Student: Which surface does this nanobody cover on its target, an archaeal HEPN domain-containing protein?

The target sequence is MKTFQLFVRERKVIVGSPDPAHARALISQARERFKDLCGLPISRQSAPFRFEAAYEVVKEAIHAFLALEGYKPYSHEAIFSFAFERSLLTETYVRKADRYRMIRNDINYRATTVTIKDTKEILKYTKQTLIILERKFKN

The starting nanobody is QVQLVESGGGLVQPGRSLRLSCAASGYTISSYGMAWYRQAPGKQRELVASIFISGFTIYADSVKGRFTISRDNGKNTVYLQMNSLKPEDTAVYYCNVPGLDYWGQGTQVTVSS

Predicted structure:
């Protein structure tokens, strides 16, 4: 995984001003998305859509911390590099997030490769990760 | 609670176009994938088109190149643009979140000469 500063040099992250209001909106949206997602059934047909939604929750929750520091990310990979470098998540959690990013990108190429088991696994991961990030967001 | 209201159906001649709309309430469509389905008389409901959060789309073979699914997140609305309509496209059309088993009344599309 590239360092966060390399993503900044490559212009995959734009430096702006700290935006606490945007940060609060992002973390709140992540919680609401996860709440709604938990109420939806999982089947072979719905699994890829549920997987993508769970992934988006993790991304949005981490994005809130970038917004606190004024960063505007244009790469999902940069978001996870940031989470590792700021110790928002352990290396194990970051490696899982990056693996889920690659699987989610494959949905666009192979829309039927994600199983019910894969989807249940990311939902469990997302629940744990969101709790961690929400706690850190409140300090 | 989720409410999905389909509109835009009608009676049209073969080769013409229609645009269907699906207004959603109780769900934010940008947070989930959405899909269009159709059910012809005496047949099972079938998937027509779907759109992922990323914007990636999937189409049934019978409609590829003729139908386009899109969305306007600001209006919380999903669309189905149906071009080059054929008699075989005659059906009640429904929108839904994939895997959800609640269905509205749908919108009737009838293609006949």
């Amino acid at each position: 995984m590239k360092t966060f500063q390399l993503f900044v040099r490559e212009r995959k992250v734009i430096v702006g001003s700290p935006d606490p209001a945007h940060a609060r909106a992002l973390i709140s949206q992540a919680r609401e998305r996860f709440k709604d997602l938990c109420g939806l059934p999982i089947s072979r047909q719905s699994a890829p859509f549920r997987f993508e939604a769970a992934y988006e929750v993790v991304k949005e929750a981490i994005h809130a911390f970038l917004a606190l520091e004024g960063y505007k990310p244009y790469s999902h990979e940069a978001i996870f590099s940031f989470a590792f470098e700021r110790s928002l998540l352990t290396e194990t959690y970051v490696r899982k997030a990056d693996r889920y990013r690659m699987i989610r990108n494959d949905i666009n190429y192979r829309a039927t490769t994600v199983t019910i088991k894969d989807t249940k696994e990311i939902l469990k991961y997302t629940k744990q990760t969101l709790i961690i990030l929400e706690r850190k967001f409140k300090n | 609670q989720v409410q999905l209201v389909e509109s835009g159906g009608g009676l049209v001649q073969p080769g013409r176009s229609l645009r269907l709309s699906c207004a959603a309430s109780g769900y934010t469509i940008s947070s989930y994938g959405m899909a269009w389905y159709r059910q012809a008389p005496g047949k099972q409901r079938e998937l027509v088109a779907s759109i992922f959060i990323s914007g990636f789309t999937i189409y049934a073979d019978s409609v590829k190149g003729r139908f386009t699914i899109s969305r306007d997140n600001g209006k919380n609305t999903v669309y189905l643009q149906m071009n080059s309509l054929k008699p075989e496209d005659t059906a009640v059309y429904y929108c839904n979140v994939p895997g959800l088993d609640y269905w509205g009344q749908g919108t009737q599309v009838t293609v006949s000469s």

Tutor: A mostly helical patch, where the target's L37, P48, F49 and I107 lie among charged residues such as R33, D36, R50 and E52. Numbering is sequential along each chain, with no antibody scheme. All structures and binding outcomes here are computed, not measured. Each step changes the template, the best design so far.

Student: The binder's G33, in CDR1, just grazes the target's F49. Where does G33V land relative to the template?

Tutor: Far below it in predicted binding. No reliable pose emerges, perhaps because a branched side chain cannot fit so close to the F49 ring.

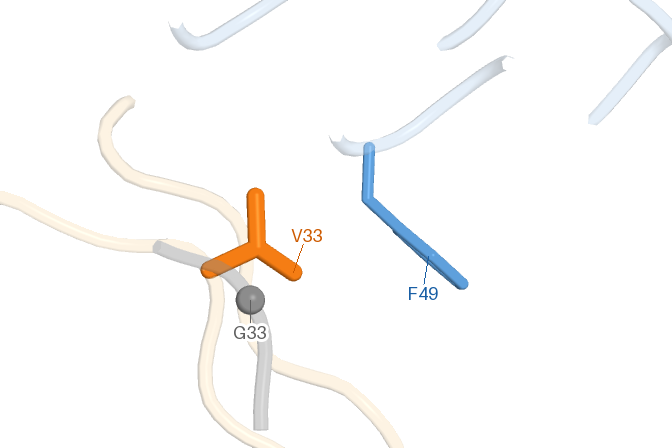
G33V beside the target's F49, with the old side chain gray, the new one orange and target residues blue. In every panel, a dashed line is a polar contact in that particular model; a bond that most other predictions lack is treated as absent in the text.

Student: The binder's P98, in CDR3, rests on the target's F49, and its backbone hydrogen-bonds to R50. Is P98E a good or bad idea for binding?

Tutor: A bad idea; predicted binding drops sharply, and the binder finds no convincing placement. Proline probably both shapes the loop and supplies a nonpolar face for F49, jobs that suit glutamate poorly.

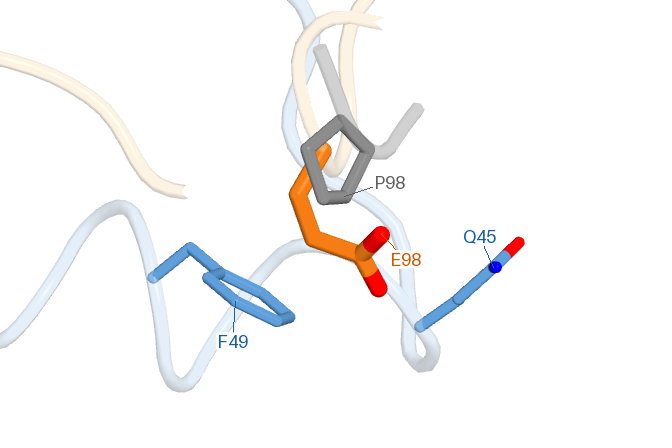
P98E laid onto the earlier pose, with the target's Q45 and F49.

Student: Next door, the binder's V97 brushes the target's L40 and R50. Does V97P hold on as well?

Tutor: No, it is predicted to hold on less well. The proline makes no lasting target contact, and the binder's S54 loses its hydrogen bond to the target's N108. Constraining the backbone at the base of CDR3 may shift the fit.

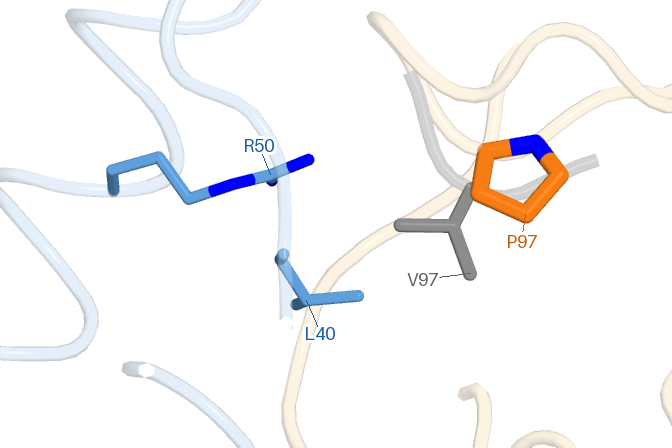
V97P with the target's L40 and R50.

Student: The binder's Y27, in CDR1, only skims the target's L40. True or false: Y27E makes a weaker binder.

Tutor: True, much weaker by prediction, with no dependable pose. So faint a contact does not explain that; the tyrosine may support CDR1 itself.

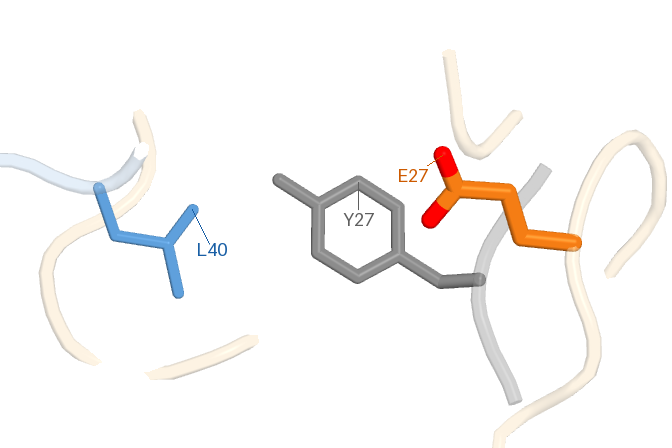
Y27E with the target's L40.

Student: The binder's Y32, also in CDR1, lies against the target's D36, L37 and L40. Were it to carry Y32S, how would it fare?

Tutor: Likely better than the template. Serine only lightly touches the target's R33, L40, F49, R50 and A53, but its neighbors gain. The binder's Y27 meets D36, S31 hydrogen-bonds to D36, and the S30 backbone bonds to R33. Removing the ring apparently lets the loop settle closer. Y32S joins the template.

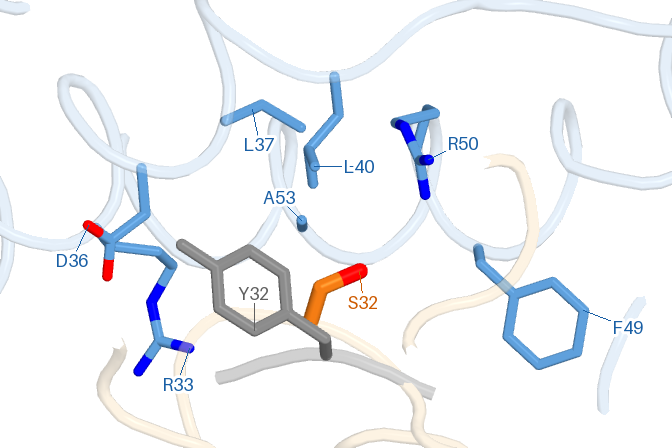
Y32S with the target's R33, D36, L37, L40, F49, R50 and A53.

Student: The binder's G99, in CDR3, sits at the fringe of the target's P41, S46 and R50. Where does G99A land?

Tutor: Far below the template in the prediction, without a credible pose. With the loops arranged as they are in this template, even a methyl group may be hard to accommodate.

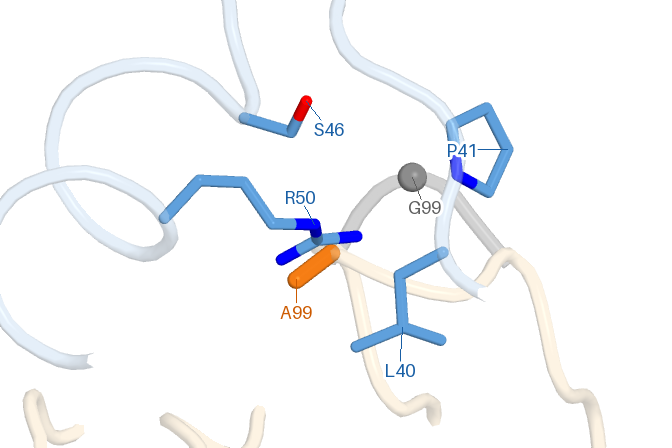
G99A laid onto the earlier pose, with the target's L40, P41, S46 and R50.

Student: The binder's I53, in CDR2, nestles against the target's E52, A53 and E56, with a backbone hydrogen bond to E52. Is I53V a good idea?

Tutor: No; predicted affinity falls steeply. The pose moves, valine contacts and backbone-bonds to the target's E91 instead, and CDR1 loses its backbone bonds to R33. Being one carbon shorter may leave the original site underfilled.

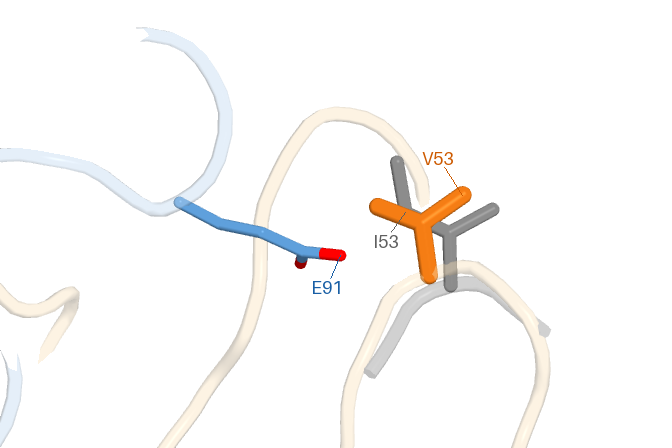
I53V with the target's E91, the old binder laid onto the new pose.

Student: Does I53M, with a longer side chain at that same site, hold on as well as the template?

Tutor: No, its predicted hold is far weaker. Methionine keeps isoleucine's contacts and reaches the target's R33 too, while the binder's S31 loses its backbone bond to that arginine. The site seems to need isoleucine's particular shape, and extra reach may disturb CDR1.

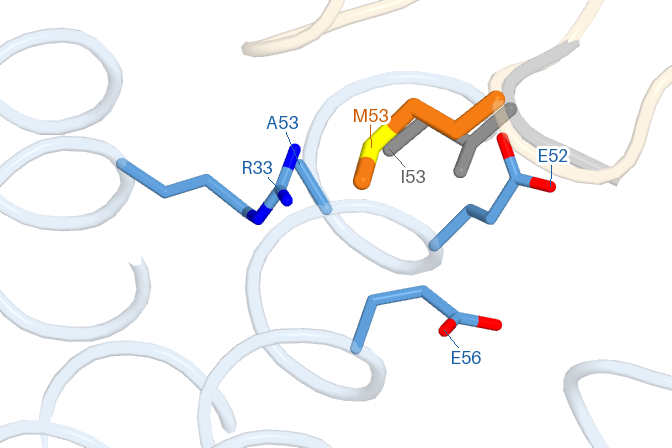
I53M with the target's R33, E52, A53 and E56.

Student: Back to the binder's P98, on the target's F49 and bonded to R50. True or false: P98L weakens binding.

Tutor: True, and the predicted loss is large, with no trustworthy pose. Since nonpolar leucine fares as poorly as glutamate, proline's compact ring and backbone constraint are probably what count.

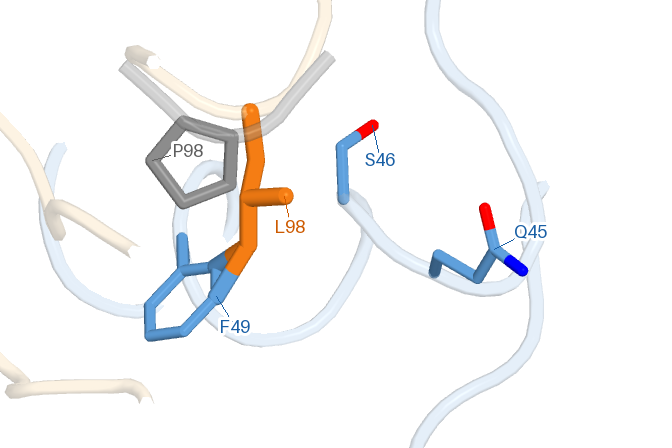
P98L with the target's Q45, S46 and F49.

Student: The binder's L100, in CDR3, makes glancing contact with the target's L40, P41 and R50. How would L100D fare?

Tutor: Likely worse than the template. Aspartate forms a salt bridge with the target's K35, but in a different pose. That charge pair apparently fails to make up for leaving the original arrangement.

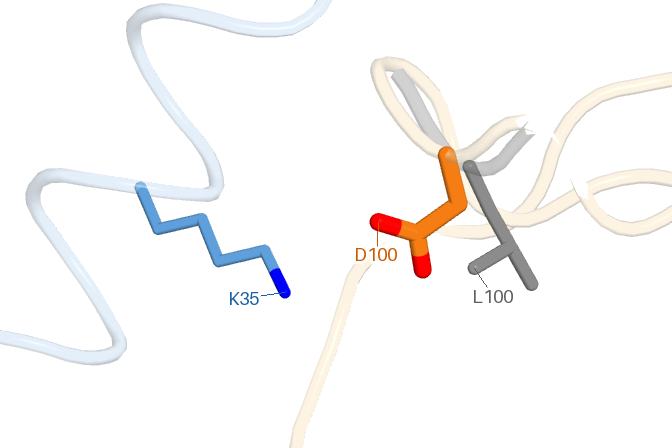
L100D with the target's K35, the old binder laid onto the new pose.

Student: The binder's S31, in CDR1, touches and hydrogen-bonds to the target's D36, while its backbone bonds to R33. Where does S31L land?

Tutor: Above the template in predicted binding. Leucine lies against the target's R33, D36 and L40. Some contacts go, including the binder's Y27 with D36 and S54 with N108, but covering L40 and the carbon stem of R33 plausibly outweighs them. S31L is carried forward.

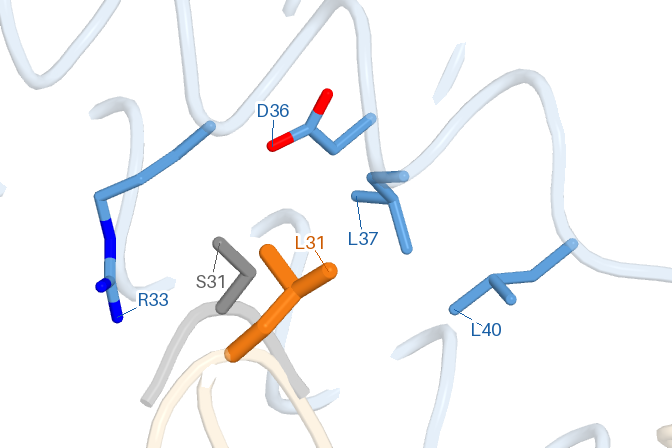
S31L with the target's R33, D36, L37 and L40.

Student: The binder's F52, in CDR2, sits against the target's P48, F49, E52 and I107. Is F52W good or bad for binding?

Tutor: Neither, really; predicted binding holds steady. Tryptophan meets the same residues, and the binder's S54 regains its bond to the target's N108. Either ring seems to cover this patch adequately, so the template keeps F52.

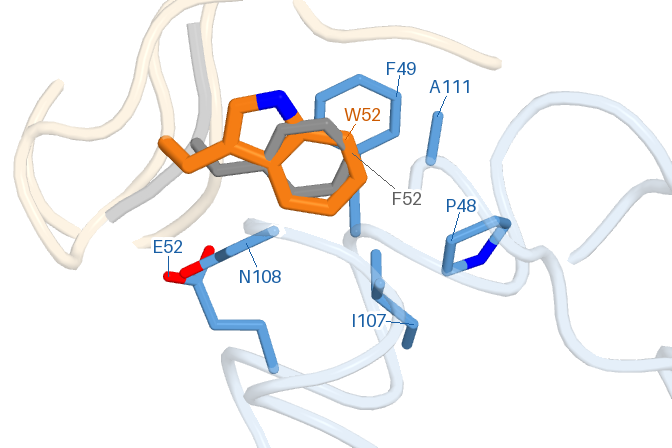
F52W with the target's P48, F49, E52, I107, N108 and A111.

Student: The binder's F56, also in CDR2, leans on the target's N108. Does F56Y hold on as well?

Tutor: Yes, about as well, by prediction. Tyrosine keeps the contact and adds a hydrogen bond to the N108 backbone, which may simply replace bonds to water. F56 stays.

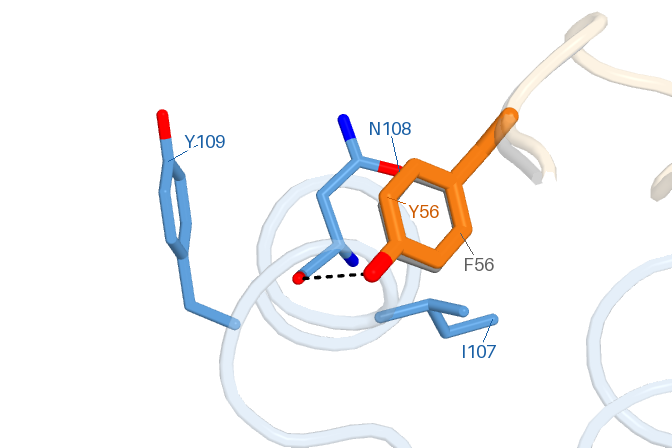
F56Y with the target's I107, N108 and Y109.

Student: The binder's G99 now grazes the target's P41, S43, S46 and R50. True or false: G99A weakens the current template.

Tutor: False, it is predicted to bind more strongly. Alanine tucks against the target's F49 and R50. The binder's L31 trades D36 for E32 and gains a backbone bond to R33, and F52 reaches A111, although the binder's S32 and S54 lose hydrogen bonds to R50 and E52, respectively. Only S31L separates this from the earlier G99A variant, so the leucine may seat the binder in a way that gives the methyl room. G99A enters the template.

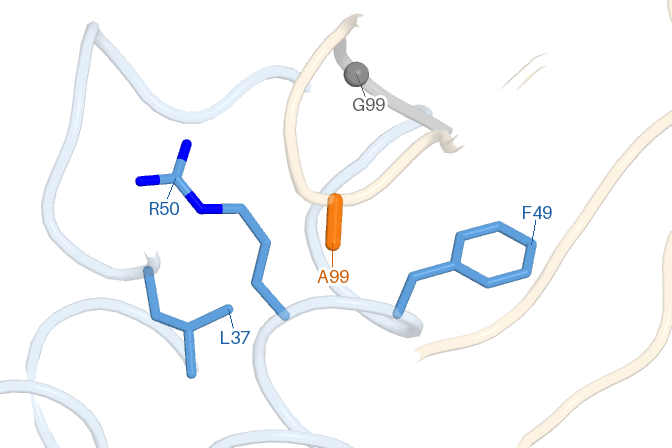
G99A with the target's L37, F49 and R50, the old binder laid onto the new pose.

Student: The binder's L31 now lies along the target's E32 and R33, its backbone bonded to R33. How would L31I fare?

Tutor: Likely far worse. Isoleucine keeps R33 but misses E32, and the binder's F52 and F56 lose the target's A111 and I107, respectively. Branching nearer the backbone may shorten the reach and tilt the binder, so being hydrophobic seems insufficient here.

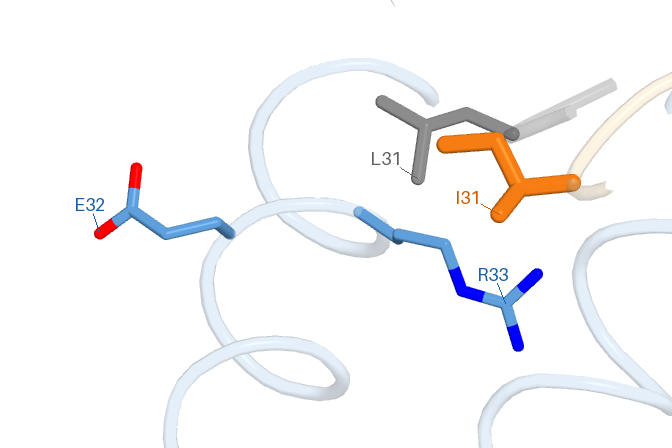
L31I with the target's E32 and R33.

Student: The binder's S50, in CDR2, touches the target's F49. Where does S50T land?

Tutor: Below the template in predicted binding. Threonine still touches F49, so the contacts offer no explanation, though its extra methyl may crowd the ring.

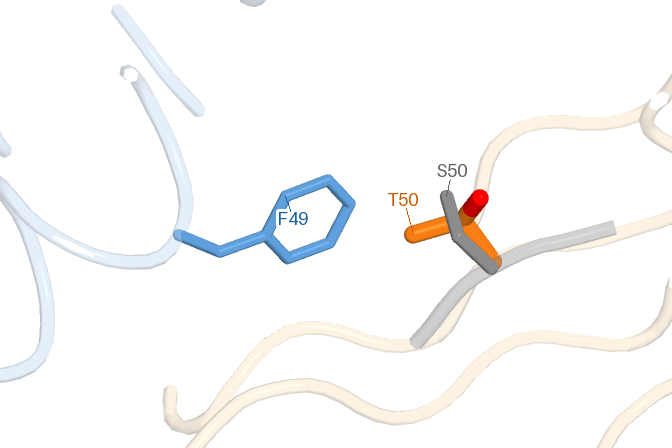
S50T with the target's F49.

Student: The binder's G33 is still at the edge of the target's F49. Is G33A a good idea?

Tutor: A bad one; predicted binding drops a long way. Alanine presses on F49, the binder's L31 swaps the target's E32 for Q29, the S30 backbone loses its bond to R33, and F52 leaves A111. Together with the valine result, this suggests that a side chain here pushes the binder out of place.

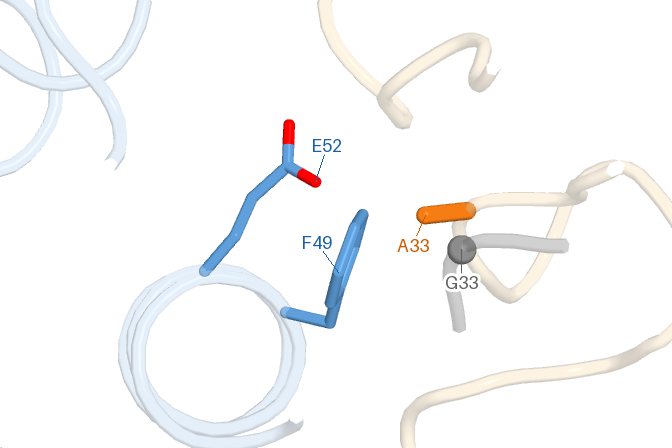
G33A with the target's F49 and E52.

Student: The binder's I53 still lies on the target's E52, A53 and E56, its backbone bonded to E52. Does I53T hold on as well?

Tutor: No, far less well in the prediction. Threonine hydrogen-bonds to the target's E52 and R104, and the binder's G33 backbone also bonds to E52. But contact with A53 and E56 disappears, as do the backbone bonds from the binder's S30 to R33 and S54 to E52. New polar bonds apparently cannot replace isoleucine's close fit.

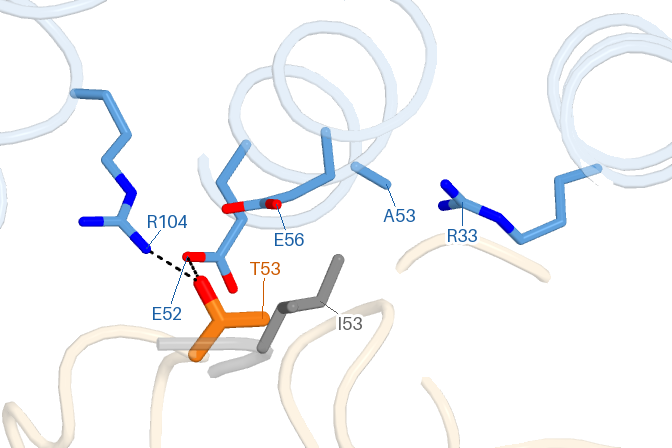
I53T with the target's R33, E52, A53, E56 and R104.

Student: Which design comes out best overall?

Tutor: The one carrying S31L, Y32S and G99A, which has a confidently modelled interface and is predicted to bind far better than the start.

Its sequence is QVQLVESGGGLVQPGRSLRLSCAASGYTISLSGMAWYRQAPGKQRELVASIFISGFTIYADSVKGRFTISRDNGKNTVYLQMNSLKPEDTAVYYCNVPALDYWGQGTQVTVSS

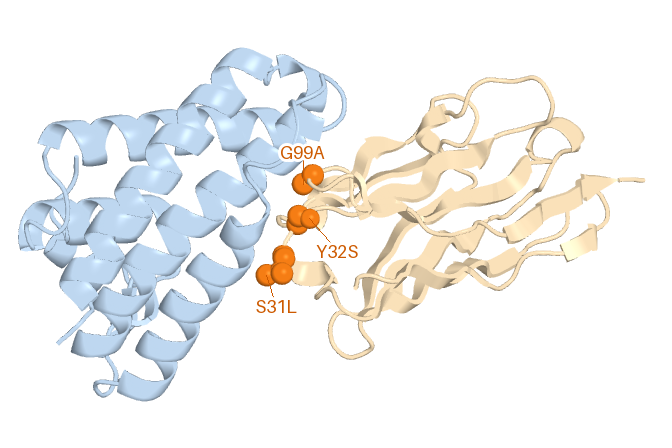
The final complex, with the target pale blue, the binder pale orange and the side chains that differ from the start as orange spheres.

Student: What does this target want from a binder?

Tutor: The predictions favor a snug surround for the target's F49, made from the binder's S50, F52, P98 and A99, with glycine at binder position 33. Alanine at 99 helps only in the template that has L31.

In CDR1, they favor leucine at 31 along the target's E32 and R33, a small serine at 32, and backbone bonds to R33. In CDR2, they favor isoleucine at 53 against the target's E52, A53 and E56, with backbone bonds to E52. Binder positions 52 and 56 each accept either aromatic tried, covering the patch around the target's I107 and N108. The binder's L100 finishes against the target's D36 and L37.

They disfavor added bulk at binder positions 33 and 50, acidic residues at 27, 98 and 100, proline at 97, and even close substitutes for L31, I53 or P98. On this surface, shape appears to matter more for predicted binding than an extra hydrogen bond or salt bridge.